A binder for this site has to cover exposed leucines and a tyrosine while accommodating the carboxylates and glutamine amides around them, polar groups that are costly to remove from water without a partner. This largely helical surface belongs to a sporulation initiation factor Spo0A C-terminal domain-containing protein from Lachnospiraceae.

Target sequence: MKRTDKLLQNARFSKRYQGYHYLLLCVELASEDESRLCSLIKQIYLPIADQYQITYQDIERNIRTARDYAWQNGGKEFIEKISGGKFYEPPAVGELIEILAEYLNEDN

Starting antibody Fv: VH: EVQLVQSGAEVKKPGSSVKVSCKASGGKFRYYFISWVRQAPGQGLEWMGVIDITFDTTNYAQKFQGRVTITADESTSTAYMELSSLRSEDTAVYYCARRDLFTTAGERAKYWGQGTLVTVSS VL: NFMLTQPHSVSESPGKTVTISCTRSSGSIGGYSVQWYQQRPGSAPTTVIYDNSNRASGVPDRFSGSIDSSSNSASLTISGLKTEDEADYYCQSYASNVLYGVFGGGTKLTVL

Folding the sequences together gives this model.
Amino acid sequence: MKRTDKLLQNARFSKRYQGYHYLLLCVELASEDESRLCSLIKQIYLPIADQYQITYQDIERNIRTARDYAWQNGGKEFIEKISGGKFYEPPAVGELIEILAEYLNEDN
Amino acid sequence: EVQLVQSGAEVKKPGSSVKVSCKASGGKFRYYFISWVRQAPGQGLEWMGVIDITFDTTNYAQKFQGRVTITADESTSTAYMELSSLRSEDTAVYYCARRDLFTTAGERAKYWGQGTLVTVSS
Amino acid sequence: NFMLTQPHSVSESPGKTVTISCTRSSGSIGGYSVQWYQQRPGSAPTTVIYDNSNRASGVPDRFSGSIDSSSNSASLTISGLKTEDEADYYCQSYASNVLYGVFGGGTKLTVL
């Protein structure tokens, strides 16, 4: 938990966004079992959506809003650094989750 | 296998407080939602409140707002429910129950503790 | 705030099928997951159905759960009724704005 919070804060995510909390949980699920990324909606979004009694579309939408804020406020540089790639637009939510989860597992 | 083990029965006087514990074994306690439910003798189940342990946030049924406090201690994997200003109507069996994001695929059944009898009498 | 209304009791003979209803007073029954719990005398509740229709581990396939949006209700159906099924059954769902659970009043199932 503390490692994931620090990672999201380094990527310039803000706790003021509900999507911060959903992204944190997505990254934790993916880092615990990377095969969940092969079925993102079923293996990551739906468990969280059921826990919080919202739709999986709401999960993704809230994460997108949090991502867009982070990207505009300096998060791009950090994401490019840890992924080793260059991005002309923010990564899709599934790709964002994968990048963060892989970083978390490598820092292990 | 996850088990929820609750503290033993208590006898309390009106106006006092009770704190019931719920110790989880197995699983990843930090990602649990722990809810508390009570059942007065001969009555149905009554929802009291919930804690989201990951974010340390609580929600309480309006009936108990101001009298109930739900907390969790990650170091001991134990949740607590404290009910204050006890009345005879608070005599009930108190249950903890949990949900967990890391359950096996296709199953997210709620698991229940064994219950704790709290008797409020003069 | 909403209520879940269940019949107070139902009875049926062994081998037959019984259905226990759970009607939601406001908001859509399909908007939030419905759980069903079984409680035998002197015991803690156990989960029978979660997320509307999924059986908990170890629950026989003669137990099934369903949602009916037209009546705004959920149903627990027990086919091939056995005397061991005699128990109290509770439905449970959530309020629209918080993770606040609400239980139905409970149904006493008698197997005659």

Binder residues carry H: for the heavy chain or L: for the light chain, and target residues have no prefix. Numbering is sequential along each chain. All structures and changes in binding described here are computed, not measured.

## Variant 1

The starting design is the first reference. The mutations are Y to A at position H:31 and Y to V at position L:32. H:Y31 touches M1 and L25 and hydrogen-bonds to E28, while L:Y32 rests against Q53. Predicted binding worsens, and both are dropped.

H:A31 has only a backbone hydrogen bond with Q51, L:V32 scarcely reaches Q53, and neighbouring contacts shift. Lost aromatic surface is a plausible cause, though neither mutation is isolated.

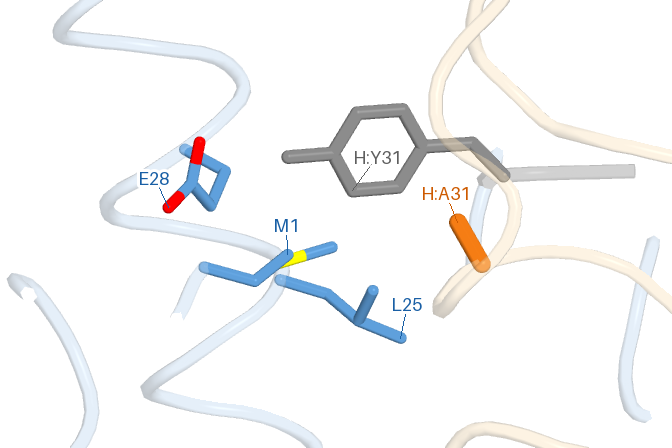
Y to A at position H:31 beside M1, L25 and E28, with the old side chain gray, the new one orange and target residues blue. Each close-up shows one of several predicted models, with close polar atoms joined by dashes; only those that persist from model to model count as bonds in the text.

## Variant 2

F to Y at position H:33 adds a hydroxyl to a ring lying against Q51 and Y52. The mutation is predicted to weaken binding greatly and is discarded.

The complex cannot be modelled reliably, so the new contacts are unknown. The ring may occupy a closely fitted space.

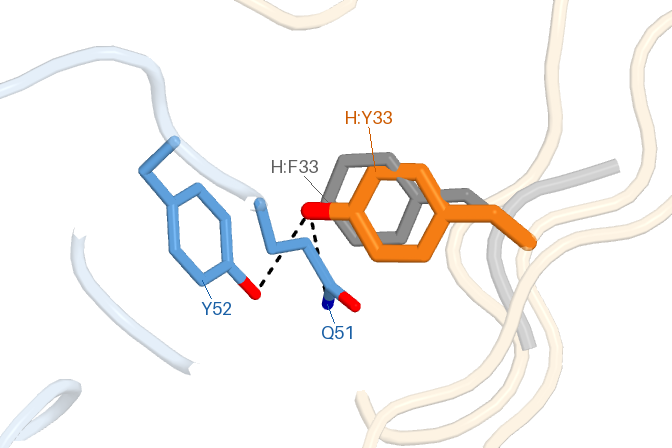
F to Y at position H:33, with Q51 and Y52.

## Variant 3

R to Y at position H:30 accompanies F to Y at position H:55. The arginine touches M1, and the phenylalanine covers H21 and L25. As modelled, the variant seems a far weaker binder, and the reference stands.

No dependable placement emerges to show which tyrosine is poorly tolerated, or whether both are.

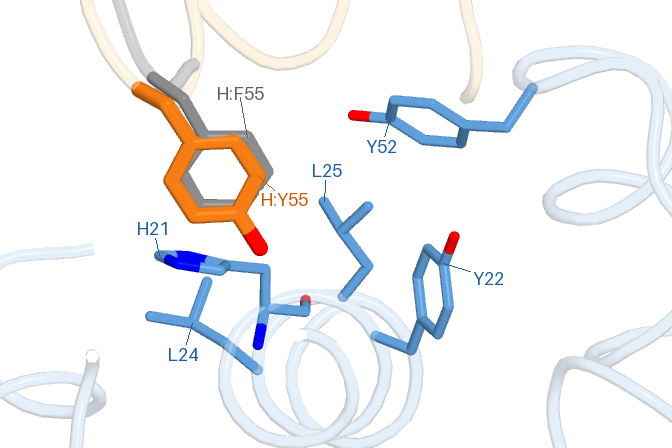
F to Y at position H:55, with H21, Y22, L24, L25 and Y52.

## Variant 4

R to K at position H:99 is paired with G to M at position L:101. H:R99 forms a salt bridge with D50 and hydrogen-bonds to its backbone, whereas L:G101 has no lasting target contact. Carrying both, the binder is expected to bind about as well as the reference, which is retained.

H:K99 keeps the salt bridge and makes a backbone hydrogen bond with Q51, while L:M101 stays unengaged. Similar polar contacts may substitute for one another, or the mutations may cancel.

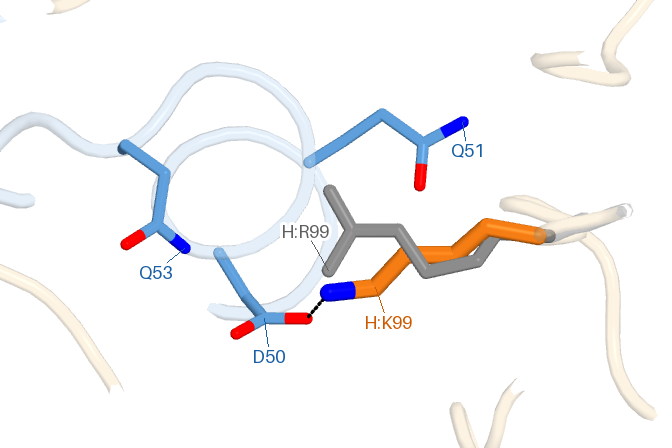
R to K at position H:99, with D50, Q51 and Q53.

## Variant 5

R to K at position H:30 shortens the side chain touching M1 while preserving its charge. The prediction classes this as affinity-enhancing, and the variant becomes the reference.

The lysine makes no persistent contact, and the salt bridge from H:K28 to E32 disappears. The contacts do not explain the gain.

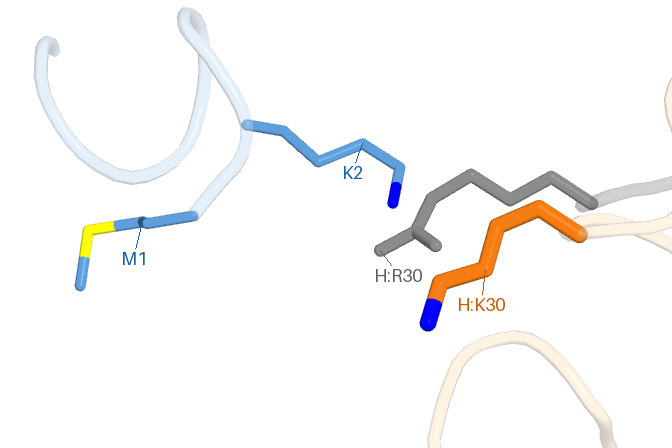
R to K at position H:30, with M1 and K2.

## Variant 6

R to K at position H:99 now comes alone. In this reference, the arginine hydrogen-bonds to the backbone of D50 without a salt bridge. Computed binding improves greatly, and the mutation is carried forward.

Lysine forms a salt bridge with D50 and a backbone hydrogen bond with Q51, and L:L99 settles against Y52 and Q53. Recovering the charge pair may explain the contrast with variant 4, whose reference already had it, although the methionine there could also have masked a benefit.

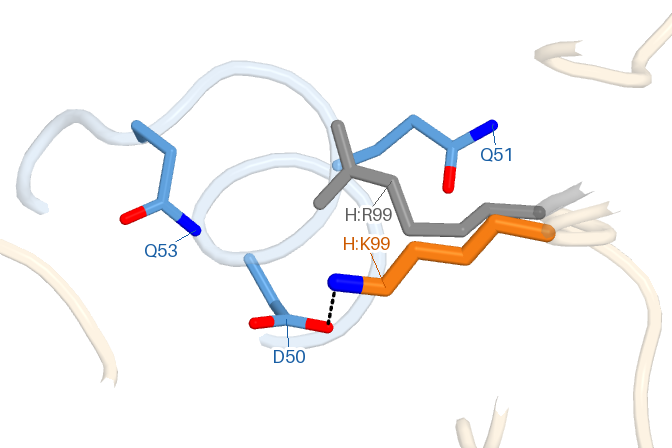
R to K at position H:99, beside D50, Q51 and Q53.

## Variant 7

L to T at position L:99 replaces the leucine against Y52 and Q53 with a smaller, polar residue. The mutation leaves predicted binding essentially unchanged and is not kept.

Threonine maintains neither contact, suggesting that the leucine's packing contributes little.

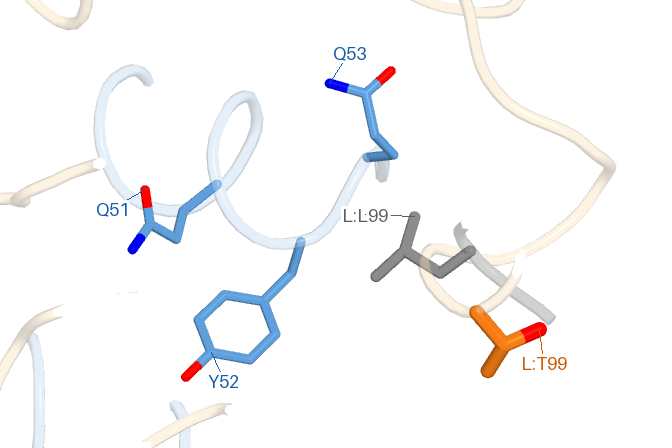
L to T at position L:99, with Q51, Y52 and Q53.

## Variant 8

T to P at position H:103 and A to I at position H:105 alter the third heavy-chain binding loop. The threonine grazes R36, and the alanine has no stable target contact. Modelled with the target, this variant appears to bind more strongly and becomes the reference.

Proline still only grazes R36, isoleucine finds no partner, and H:Y31 loses M1, so the contacts offer no explanation. Proline restricts the backbone and might steady the loop, but either mutation could be responsible.

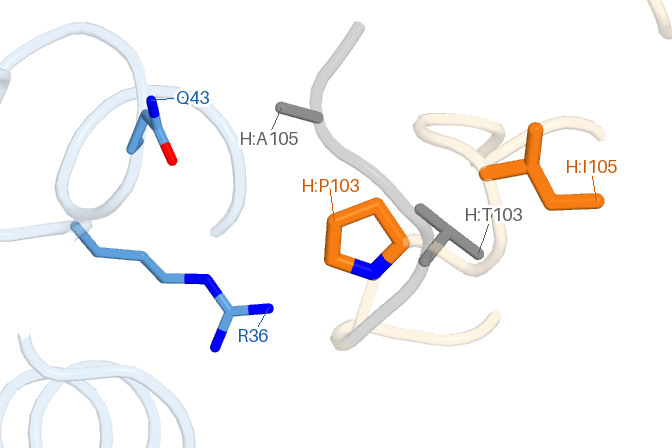
T to P at position H:103 and A to I at position H:105, with R36 and Q43.

## Variant 9

Y to K at position L:32 exchanges the ring against Q53 for a flexible, charged chain. With it, expected affinity is about that of the reference, so tyrosine stays.

Lysine hydrogen-bonds to the backbone of Q53, perhaps compensating for the lost packing.

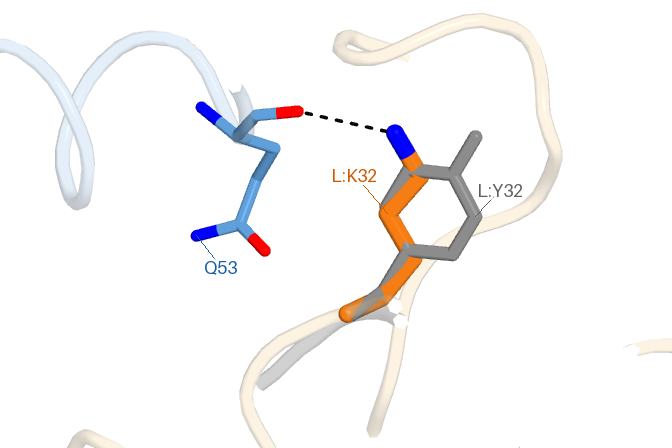
Y to K at position L:32, with Q53.

## Variant 10

F to T at position H:102 removes a ring spanning E28, L29 and E32. The computed effect is strongly affinity-reducing, and phenylalanine is retained.

Threonine reaches only L29. New salt bridges from H:K30 to E28 and E32, and a hydrogen bond from H:Y31 to E32, apparently cannot replace the ring's broad coverage. Exposed charge pairs often yield little because water already solvates them well.

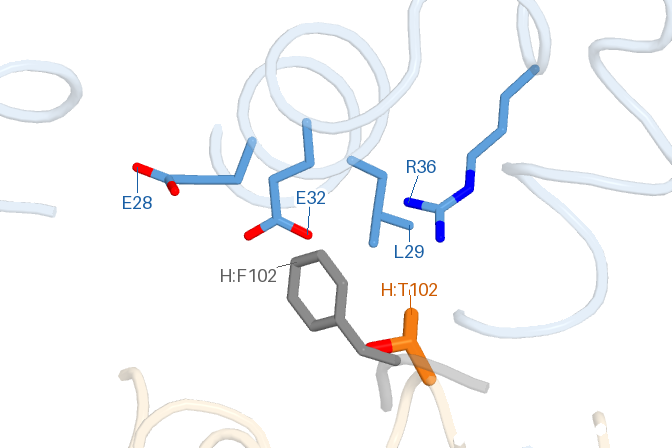
F to T at position H:102, with E28, L29, E32 and R36.

## Variant 11

D to E at position H:100 adds a methylene to an acid that just brushes Q51. Predicted binding worsens sharply, and the reference stands.

Glutamate also brushes Q51, but neighbouring H:K99 loses its backbone hydrogen bond with that residue. Aspartate may therefore help shape the loop.

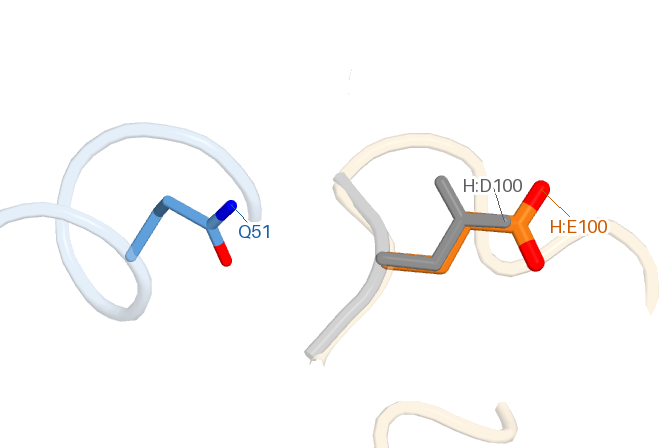
D to E at position H:100, with Q51.

## Variant 12

E to K at position H:107 and K to I at position H:110 change residues with no sustained target contact. Together they greatly weaken modelled binding and are discarded.

Neither replacement engages the target, yet H:Y31 stops packing against E28. An indirect effect on loop shape or charge balance is possible.

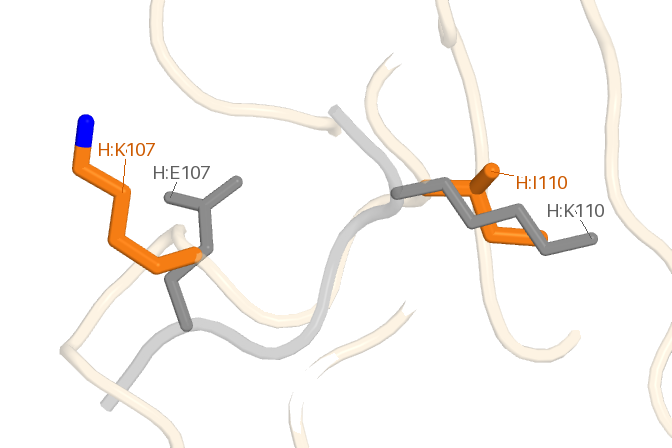
E to K at position H:107 and K to I at position H:110, with no target residue near enough to draw.

## Variant 13

K to I at position H:110, where lysine has no regular target partner, is next made alone. In the model, this variant seems to bind much as the reference does, and it is not adopted.

Isoleucine remains unengaged, and H:F102 loses contact with E28. The preceding loss thus probably arises from H:K107, alone or in combination with H:I110.

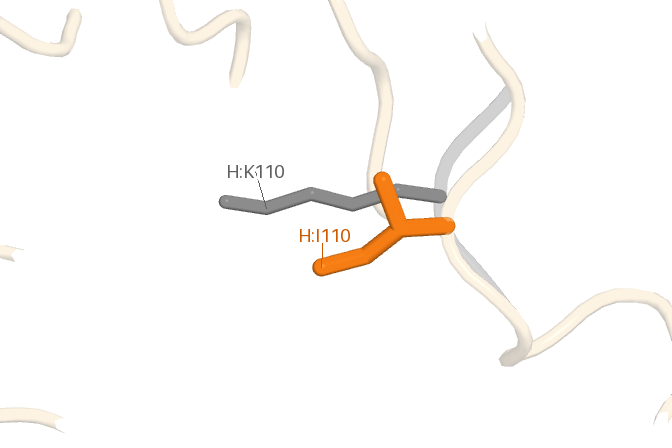
K to I at position H:110, with no target residue near enough to draw.

## Variant 14

Y to K at position L:94 replaces another ring lying against Q53. Carrying this lysine, the binder is predicted to be weaker than the reference, which stays.

Lysine still touches Q53, but L:Y32 no longer does. The tyrosines may support each other around this glutamine.

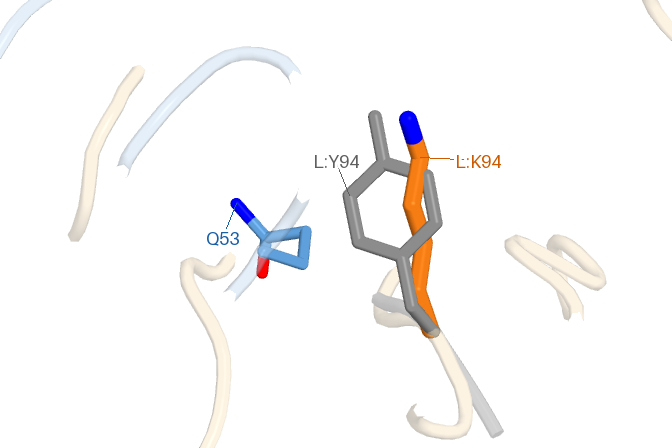
Y to K at position L:94, with Q53.

## Variant 15

F to V at position H:33 puts a small, branched side chain in place of the ring against Q51 and Y52. The predicted effect is a large reduction in affinity, and the mutation is dropped.

Valine keeps Q51 but loses Y52. H:Y31 also loses its packing with E28, and H:K99 its backbone hydrogen bond with Q51. Since tyrosine fares badly too, this position seems to need the reach of a ring without an added hydroxyl.

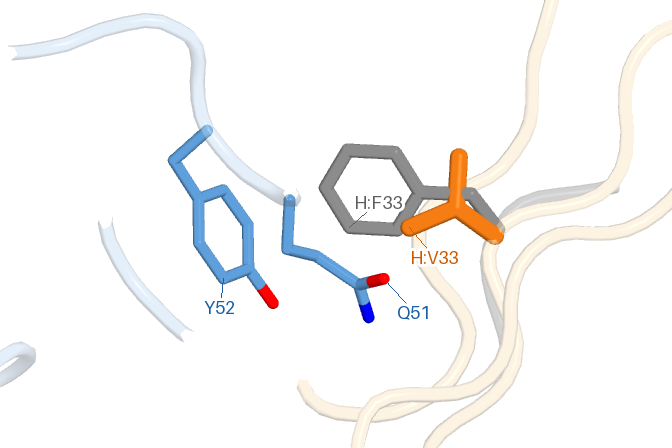
F to V at position H:33, with Q51 and Y52.

## What the target favours

The best design overall is variant 8, predicted to bind far more strongly than the start, with a confidently modelled interface. It carries R to K at positions H:30 and H:99, T to P at position H:103, and A to I at position H:105.

Final sequence: VH: EVQLVQSGAEVKKPGSSVKVSCKASGGKFKYYFISWVRQAPGQGLEWMGVIDITFDTTNYAQKFQGRVTITADESTSTAYMELSSLRSEDTAVYYCARKDLFPTIGERAKYWGQGTLVTVSS VL: NFMLTQPHSVSESPGKTVTISCTRSSGSIGGYSVQWYQQRPGSAPTTVIYDNSNRASGVPDRFSGSIDSSSNSASLTISGLKTEDEADYYCQSYASNVLYGVFGGGTKLTVL

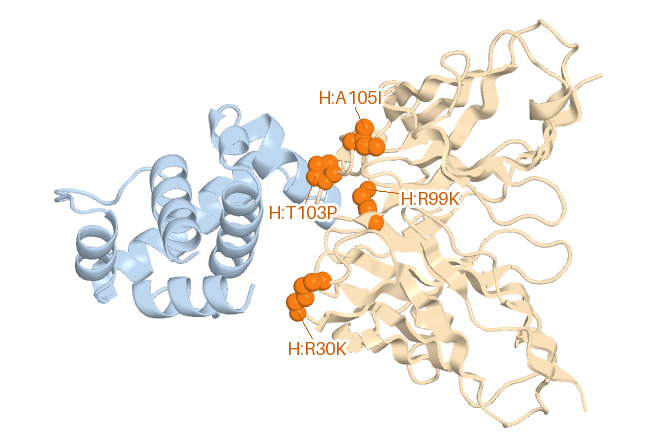
The final complex, with the target pale blue, the binder pale orange and side chains that differ from the start as orange spheres.

The predictions favour broad nonpolar contacts bordered by polar partners. Phenylalanine suits H:33, against Q51 and Y52, and H:102, across E28, L29 and E32. Lysine at H:99 pairs with D50, and tyrosine is preferred to lysine at L:94 beside Q53. H:Y31 and H:F55 cover the surface around L25, though neither is mutated alone. Other modelled contacts remain untested: H:L101 lies among L25, P47, I48 and Q51, H:R108 pairs with D50, H:D52 hydrogen-bonds to Y52, and L:S33 to Q53.

Away from the main contacts, the predictions favour lysine at H:30, aspartate at H:100, and H:P103 together with H:I105. They tolerate lysine at L:32, threonine at L:99 and isoleucine at H:110. They argue against shrinking the rings at H:33 and H:102, adding a hydroxyl at H:33, lengthening the acid at H:100 and, probably, reversing the charge at H:107.